Fitting a minibinder to a polar site on lysozyme

A site lined with arginines and glutamines poses a chemical problem. These flexible, polar side chains are comfortable in water, so a binder has to replace the hydrogen bonds it displaces while also covering whatever nonpolar surface is available. Here the target was a lysozyme from Pseudomonadota, possibly one domain of a larger protein, and the binder was a 76-residue minibinder. The structures and binding effects described here all came from computation, not experiment.

Target sequence: MSKLLDLIKHHEGVVKHAYQDSRSYWTIGCGRLVDEKLGGGLSDDEIDYLLANDVARCENEAVQYPFYAKMDEARKAVIISMLFNLGKPRFDQFQNMQAALLVGDYELAANEMVRGSNGGRSRWAEQVGKRADDLANMMRSGEWH

Starting binder: SLERKKLFEKAEKLYKEAVKEKSFEKYEEAMKIVEELIEMLKKAGVYGDEAFDVYDLEEELKELKYQLEVEARKNQ

Modelled complex:
């Protein structure tokens, strides 16, 4: 198996980004067609694999926050979801939320997720709408929604 | 502050023009302003929506840089 994979990589090349093949169809990796026009794409298993990798990367960031390890699994999922959506630079703008998390005040944390600087909705909540409300409700309750 | 607000509006305008014109020069001008804004915000200890908007624009500029590089390769 390993020698066959190496042979194919050698002959087909390995391209880490989307590119158009000689017929202008979207392709990635070792010649994997992903252009919908020819029925290309990813299988459910491949999508799950990529998602698991992306979540693991977010978890590696999340564990670096002092509030994370003591949280229940539903509230941890809220943090992962925010990092997945925002990345660290934008997530770190929620300083009042993070301070509330540090002392275990999850009701306040939920409020600070959606509360903007002027008392209206946070910029994030304006951008993603119901998604922010659902995550804030999970933070508040500790229950999956 | 008024100074940061004017800089942000200038960066937004340059970003929109860079997208429309496919201009690497205007991308660079916008990114320089955004980098300056980030340093000003850190020095002032400013967080929340104002800082969020600046980092949001930084992310959009990084995506634009990639698109401009792709376009440059197509024209070779």
């Amino acid at each position: 198996m390993s020698k066959l994979l190496d042979l194919i990589k050698h002959h087909e090349g390995v391209v880490k980004h989307a590119y158009q093949d000689s017929r202008s169809y979207w392709t990635i990796g070792c010649g994997r067609l992903v252009d919908e026009k020819l029925g290309g794409g990813l299988s459910d298993d491949e999508i799950d694999y990529l998602l698991a990798n992306d979540v693991a990367r977010c978890e590696n960031e999340a564990v670096q926050y002092p509030f994370y390890a003591k949280m229940d699994e539903a509230r941890k999922a809220v943090i992962i979801s925010m990092l997945f959506n925002l990345g660290k630079p934008r997530f770190d703008q929620f300083q009042n939320m993070q301070a509330a998390l540090l002392v275990g005040d999850y009701e306040l944390a939920a409020n600070e997720m959606v509360r903007g600087s002027n008392g209206g909705r946070s910029r994030w909540a304006e951008q993603v709408g119901k998604r922010a409300d659902d995550l804030a409700n999970m933070m508040r309750s500790g229950e999956w929604h | 502050s008024l100074e940061r607000k004017k800089l942000f509006e200038k960066a937004e305008k340059l970003y929109k023009e860079a997208v429309k014109e496919k201009s690497f020069e205007k991308y660079e001008e916008a990114m320089k302003i955004v980098e300056e804004l980030i340093e000003m915000l850190k020095k002032a200890g400013v967080y929340g929506d104002e800082a969020f908007d600046v980092y949001d624009l930084e992310e959009e500029l990084k995506e634009l840089k990639y698109q401009l590089e792709v376009e440059a390769r197509k024209n070779q």

The binder met the target through its third helix and the loop leading into it. These faced the target's Leu86, Pro89, Arg90, Gln93, Phe94 and Gln95, along with Ser117, Arg123, Trp124 and Gln127. Each candidate was made from, and compared with, the best design up to that point, called the working design. Below, the changed residues belong to the binder and their contact partners to the target.

1. The first candidate changed aspartate 49 to leucine. Asp49, early in the third helix, lay against the target's Ser117 and Arg123, hydrogen bonding to the backbone of both and also reaching Ser117 through its own backbone. The candidate was predicted to bind far more weakly and was dropped. It could not be placed reliably on the target, probably because a hydrocarbon side chain cannot replace a carboxylate's hydrogen bonds.

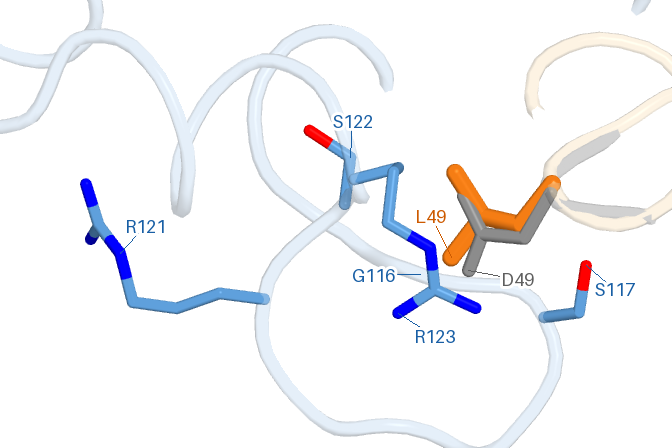
Aspartate 49 to leucine, overlaid on the earlier pose near target Ser117 and Arg123, with the old side chain gray, the new one orange and target residues blue. Each close-up shows one of several predicted models, with close polar atoms joined by dashes; the discussion ignores those that don't recur across predictions.

2. Tyrosine 47 to glutamate came together with tyrosine 55 to tryptophan. Tyr47, in the loop, had rested on the target's Gln93 and Gln95, and the helical Tyr55 on Pro89 and Gln93. The pair was expected to hurt badly and was not kept. No dependable binding arrangement emerged. Losing one ring and enlarging the other may have spoiled the fit around Gln93, but the two effects could not be separated.

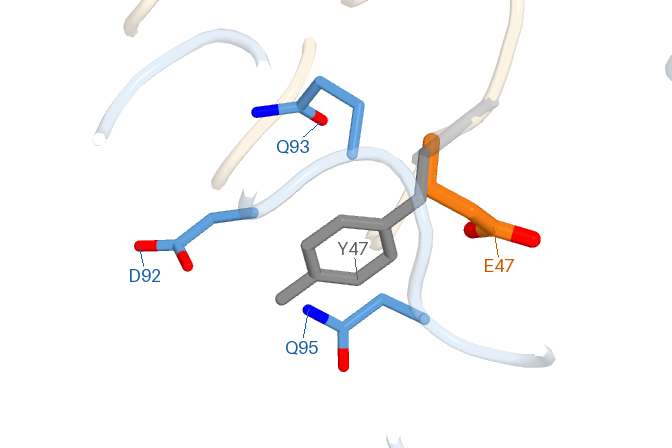
Tyrosine 47 to glutamate, overlaid on the earlier pose beside target Asp92, Gln93 and Gln95.

3. This candidate combined phenylalanine 52 to leucine with tyrosine 66 to leucine. Phe52 sat at the center of the interface, among the target's Leu86, Arg90, Gln93, Phe94, Arg123, Trp124 and Gln127, while Tyr66, farther along the helix, made no lasting target contact. Predicted binding was much weaker, and the starting design stayed. The model gave no trustworthy complex. Leucine may have underfilled the ring's pocket, although an effect of position 66 on the binder's fold remained possible.

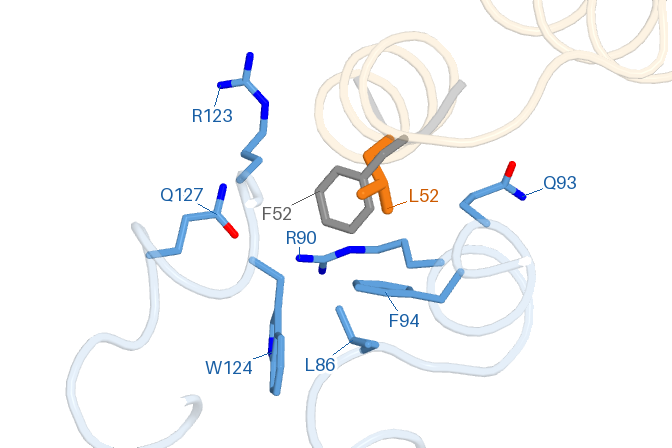
Phenylalanine 52 to leucine, with target residues including Leu86, Phe94 and Trp124.

4. Aspartate 49 to tyrosine was paired with aspartate 53 to asparagine. Asp49 had bonded to the target's Ser117 and Arg123, and Asp53, one turn later, had formed a salt bridge with that same arginine. Together the changes were expected to hurt severely, and both were discarded. The binder's placement became uncertain. Removing both negative charges beside Arg123 was a plausible cause, as was the tyrosine's bulk.

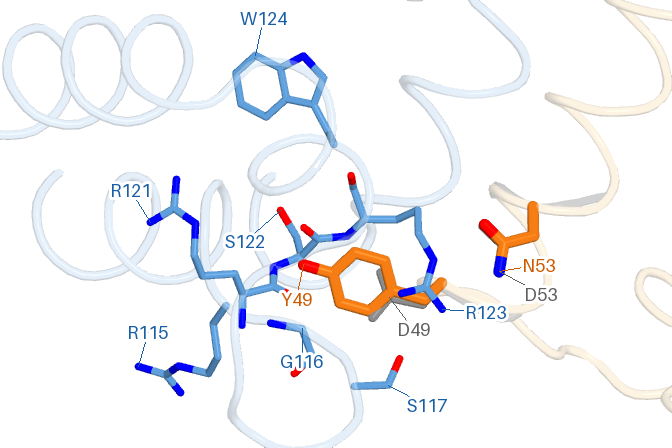
Aspartate 49 to tyrosine and aspartate 53 to asparagine, overlaid on the earlier pose near target Ser117, Arg123 and Trp124.

5. Aspartate 49 to isoleucine put a branched side chain where the carboxylate had met the target's backbone at Ser117 and Arg123. Much weaker binding was predicted, so Asp49 remained. No reliable complex was found. Like leucine, isoleucine would presumably have covered polar backbone groups without giving them a partner.

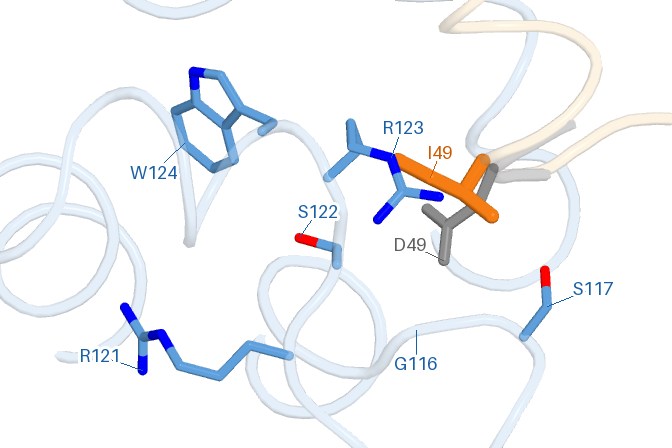
Aspartate 49 to isoleucine, overlaid on the earlier pose near target Ser117, Ser122 and Arg123.

6. Next came alanine 51 to glutamine, at a helical position whose methyl group had touched the target's Gln93. The change was expected to hurt greatly and was set aside. The model could not settle on an arrangement. Glutamine offers hydrogen bonds, but there may have been too little room for it where the helix approached Gln93.

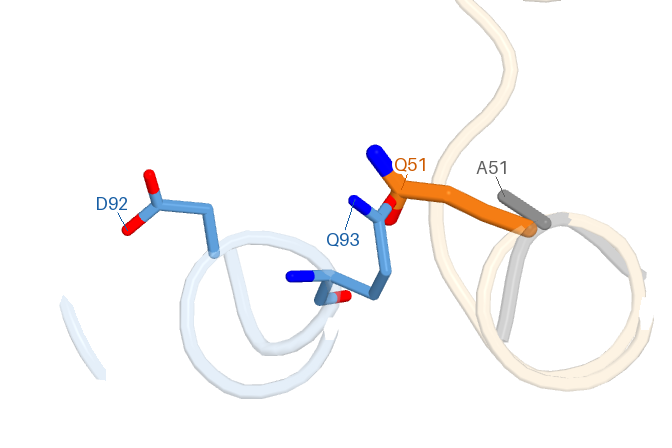
Alanine 51 to glutamine, overlaid on the earlier pose beside target Asp92 and Gln93.

7. Aspartate 49 to threonine placed a small polar residue at the contact with the target's Ser117 and Arg123. This candidate was predicted to bind far more weakly, leaving the working design unchanged. Its position on the target was again unclear. With leucine, isoleucine and tyrosine, it suggested that neither nonpolar bulk nor a hydroxyl could stand in for the charge and geometry of aspartate.

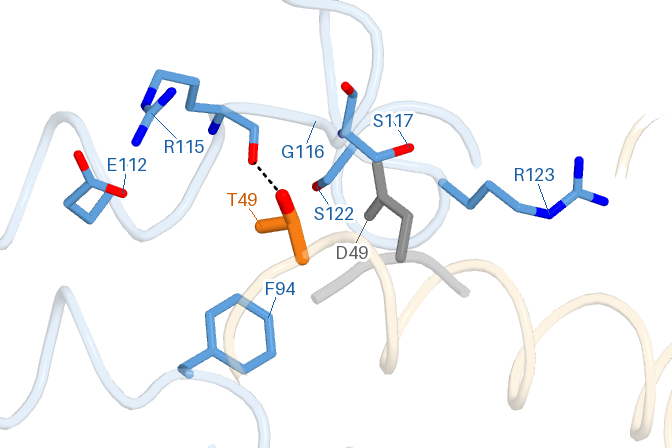
Aspartate 49 to threonine, with target residues including Gly116, Ser117 and Arg123.

8. Phenylalanine 52 to tyrosine was combined with glutamate 63 to histidine. Phe52 had occupied the pocket by the target's Leu86, Phe94 and Trp124, whereas Glu63, later in the helix, had no persistent partner on the target. The candidate was predicted to bind more tightly and became the working design, carrying both changes forward. Tyr52 kept the ring's contacts and added a hydrogen bond to Gln127, while His63 made no regular contact. The new bond was a plausible explanation, but neither change was tested alone.

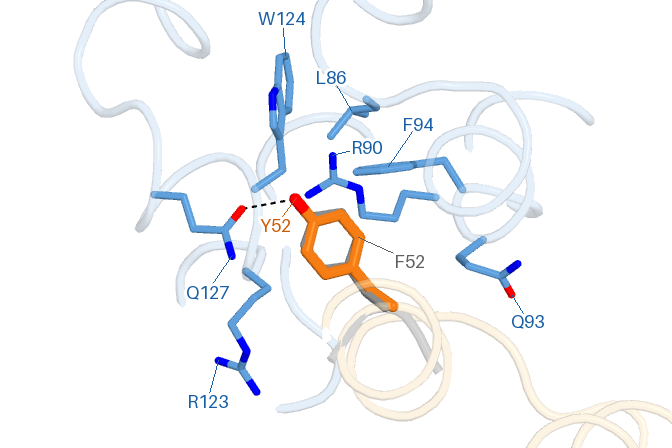
Phenylalanine 52 to tyrosine, with target residues including Leu86, Phe94, Trp124 and Gln127.

9. Tyrosine 47 to leucine replaced the loop ring that had spanned the target's Gln93 and Gln95. It was expected to hurt a great deal, and the tyrosine stayed. Leu47 reached only Gln95. Nearby, the binder's Gly48 exchanged its backbone-to-backbone bond with Gln93 for a different hydrogen bond to that residue, and Asp49 altered its bonding to Ser117 and no longer lay against it. The broad ring therefore seemed to help seat the whole loop.

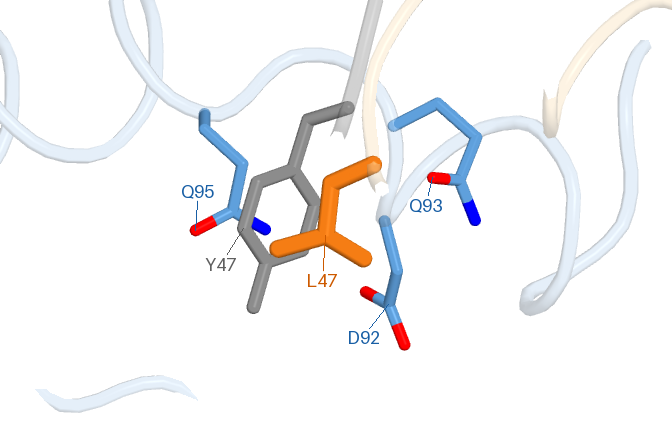
Tyrosine 47 to leucine, beside target Asp92, Gln93 and Gln95.

10. Aspartate 56 to glutamate lengthened a helical side chain that had touched the target's Arg90, formed a salt bridge with it and hydrogen bonded to Gln127. The change was expected to help, and Glu56 joined the working design. The contacts were of the same kinds as before, so they did not explain the gain. The extra methylene may have let the carboxylate reach its partners with less strain.

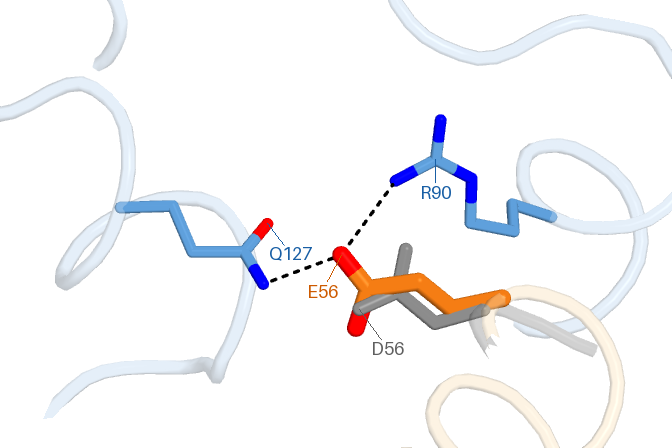
Aspartate 56 to glutamate, with target Arg90 and Gln127.

11. Tyrosine 52 to tryptophan enlarged the ring that had filled the central pocket and bonded to the target's Gln127. The prediction was for much weaker binding, so Tyr52 was retained. Trp52 kept most of its neighbors but lost both the Gln127 hydrogen bond and the contact with Gln93, and Asp49 shifted its hold on Ser117. The pocket appeared to suit a single six-membered ring better than the wider indole.

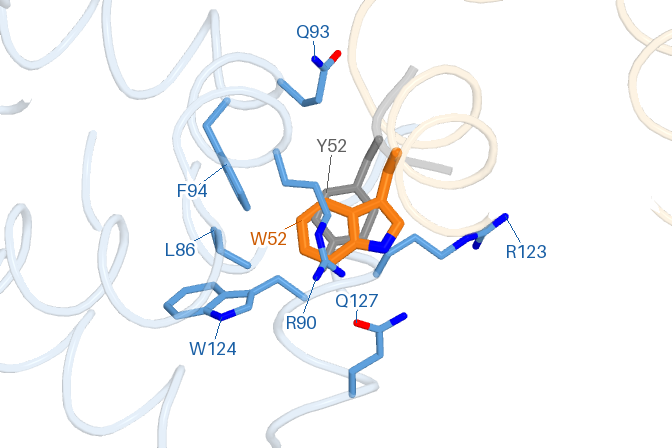
Tyrosine 52 to tryptophan, with target residues including Gln93, Phe94, Trp124 and Gln127.

12. Valine 46 to leucine altered a loop residue that had only grazed the target's Gln93. This candidate was predicted to bind more weakly and was not adopted. Leu46 made the same marginal contact, leaving the loss unexplained by the interface. A change in the loop's preferred shape was one possibility.

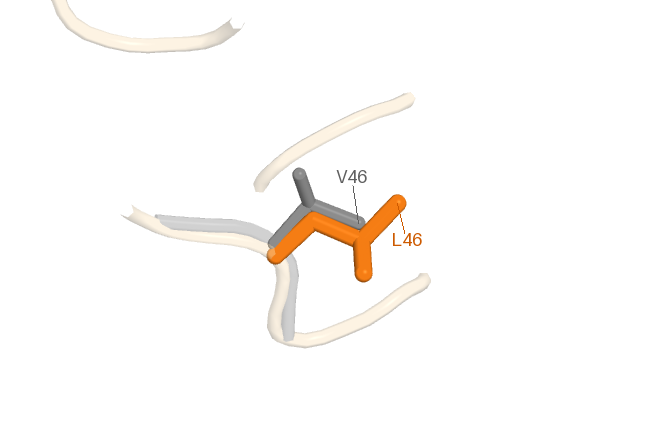
Valine 46 to leucine, with no target residue near enough to be drawn.

13. Glutamate 56 to aspartate was coupled with glutamate 59 to isoleucine. In the working design both helical glutamates had formed salt bridges with the target's Arg90, and Glu56 had also bonded to Gln127. The combination was expected to hurt heavily, and both glutamates stayed. Asp56 kept its polar bonds but no longer lay against Arg90, while Ile59 touched the arginine without pairing with its charge. Undoing candidate 10 probably explained part of the loss, and the missing salt bridge may have added to it.

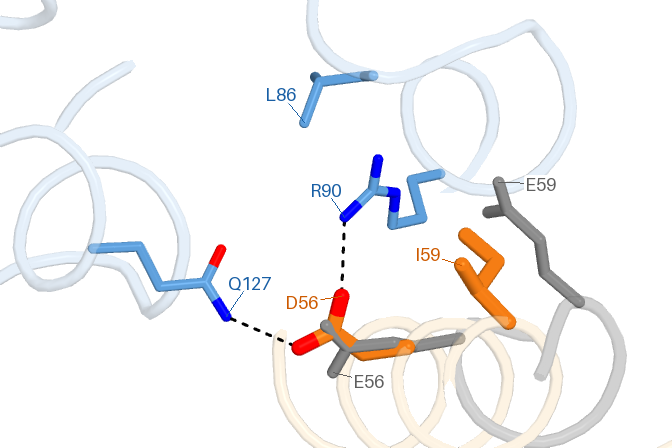
Glutamate 56 to aspartate and glutamate 59 to isoleucine, with target Leu86, Arg90 and Gln127.

14. Tyrosine 52 to tryptophan appeared again, now with tyrosine 55 to serine. Tyr52 had sat in the central pocket, and Tyr55 had covered the target's Pro89 and Gln93. Predicted binding was far weaker, and neither change was carried forward. Unlike the candidate with tryptophan alone, this one yielded no credible complex, which suggested that the ring at position 55 also helped hold the helix in place.

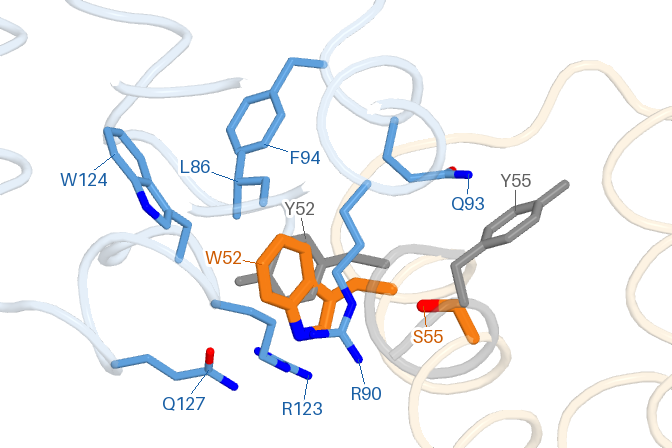
Tyrosine 52 to tryptophan and tyrosine 55 to serine, with target residues including Arg90, Gln93 and Trp124.

15. Glycine 48 to leucine added a side chain to the loop residue whose backbone had bonded to the backbone of the target's Gln93. The change was expected to hurt sharply and was dropped. The binder could not be positioned with any certainty. Glycine permits close approaches and unusual backbone angles, and leucine may have prevented either.

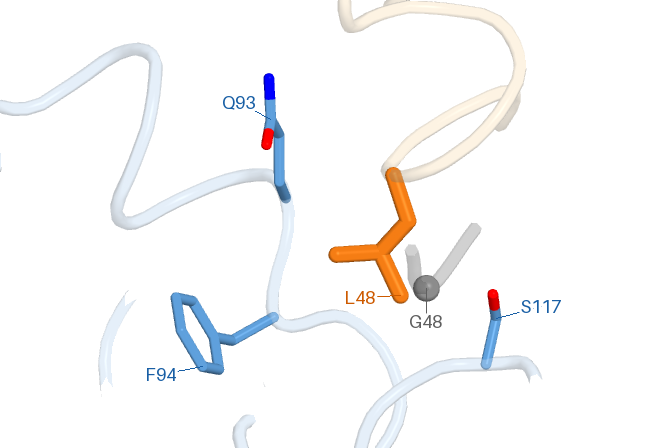
Glycine 48 to leucine, near target Gln93, Phe94 and Ser117.

16. Alanine 51 to valine enlarged the small side chain resting on the target's Gln93. The candidate was predicted to bind much more weakly, so alanine remained. Val51 still touched Gln93, but the binder's Tyr47 and Tyr55 lost contact with it, and Gly48 lost its backbone bond. The added bulk seemed to wedge the surfaces apart, consistent with the earlier result for glutamine.

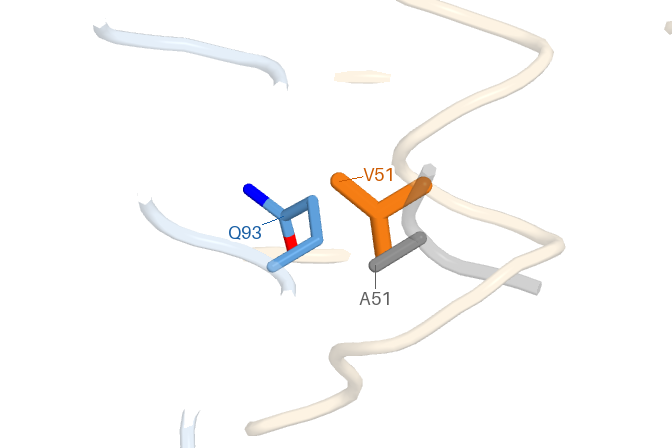
Alanine 51 to valine, beside target Gln93.

The best design overall was candidate 10, which carried phenylalanine 52 to tyrosine, aspartate 56 to glutamate and glutamate 63 to histidine. It was predicted to bind far more tightly than the starting design, and its interface was modelled with confidence.

Final binder: SLERKKLFEKAEKLYKEAVKEKSFEKYEEAMKIVEELIEMLKKAGVYGDEAYDVYELEEELKHLKYQLEVEARKNQ

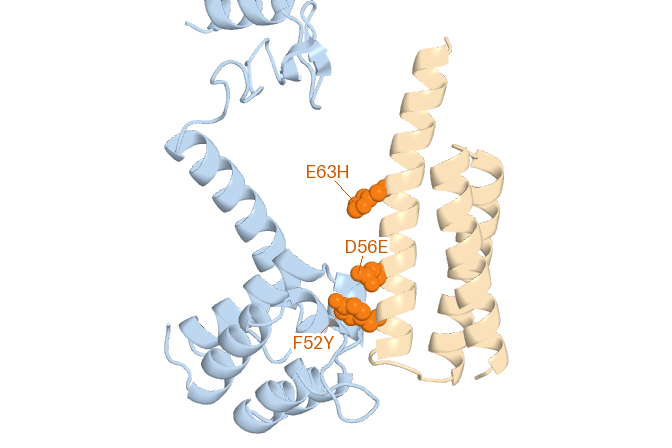
The final complex, with the target pale blue, the binder pale orange and the side chains that differ from the start shown as orange spheres.

The predictions favored a binder with a single aromatic ring at position 52, in the pocket by the target's Leu86, Phe94 and Trp124. The best design had tyrosine there, bonded to Gln127. Around the target's Gln93, they favored the binder's Tyr47 and Tyr55 as broad contact surfaces, Gly48 and Ala51 as small residues allowing a close approach, and valine over leucine at 46. Carboxylates served the polar rim: Asp49 met the target's backbone at Ser117 and Arg123, Asp53 paired with Arg123, and Glu56 and Glu59 paired with Arg90. The evidence was firmest for Asp49 and Glu56, since positions 53, 55 and 59 were changed only in combination. The predictions argued against neutralizing these acids, removing the flanking rings, putting tryptophan in the central pocket or adding bulk at positions 48 and 51.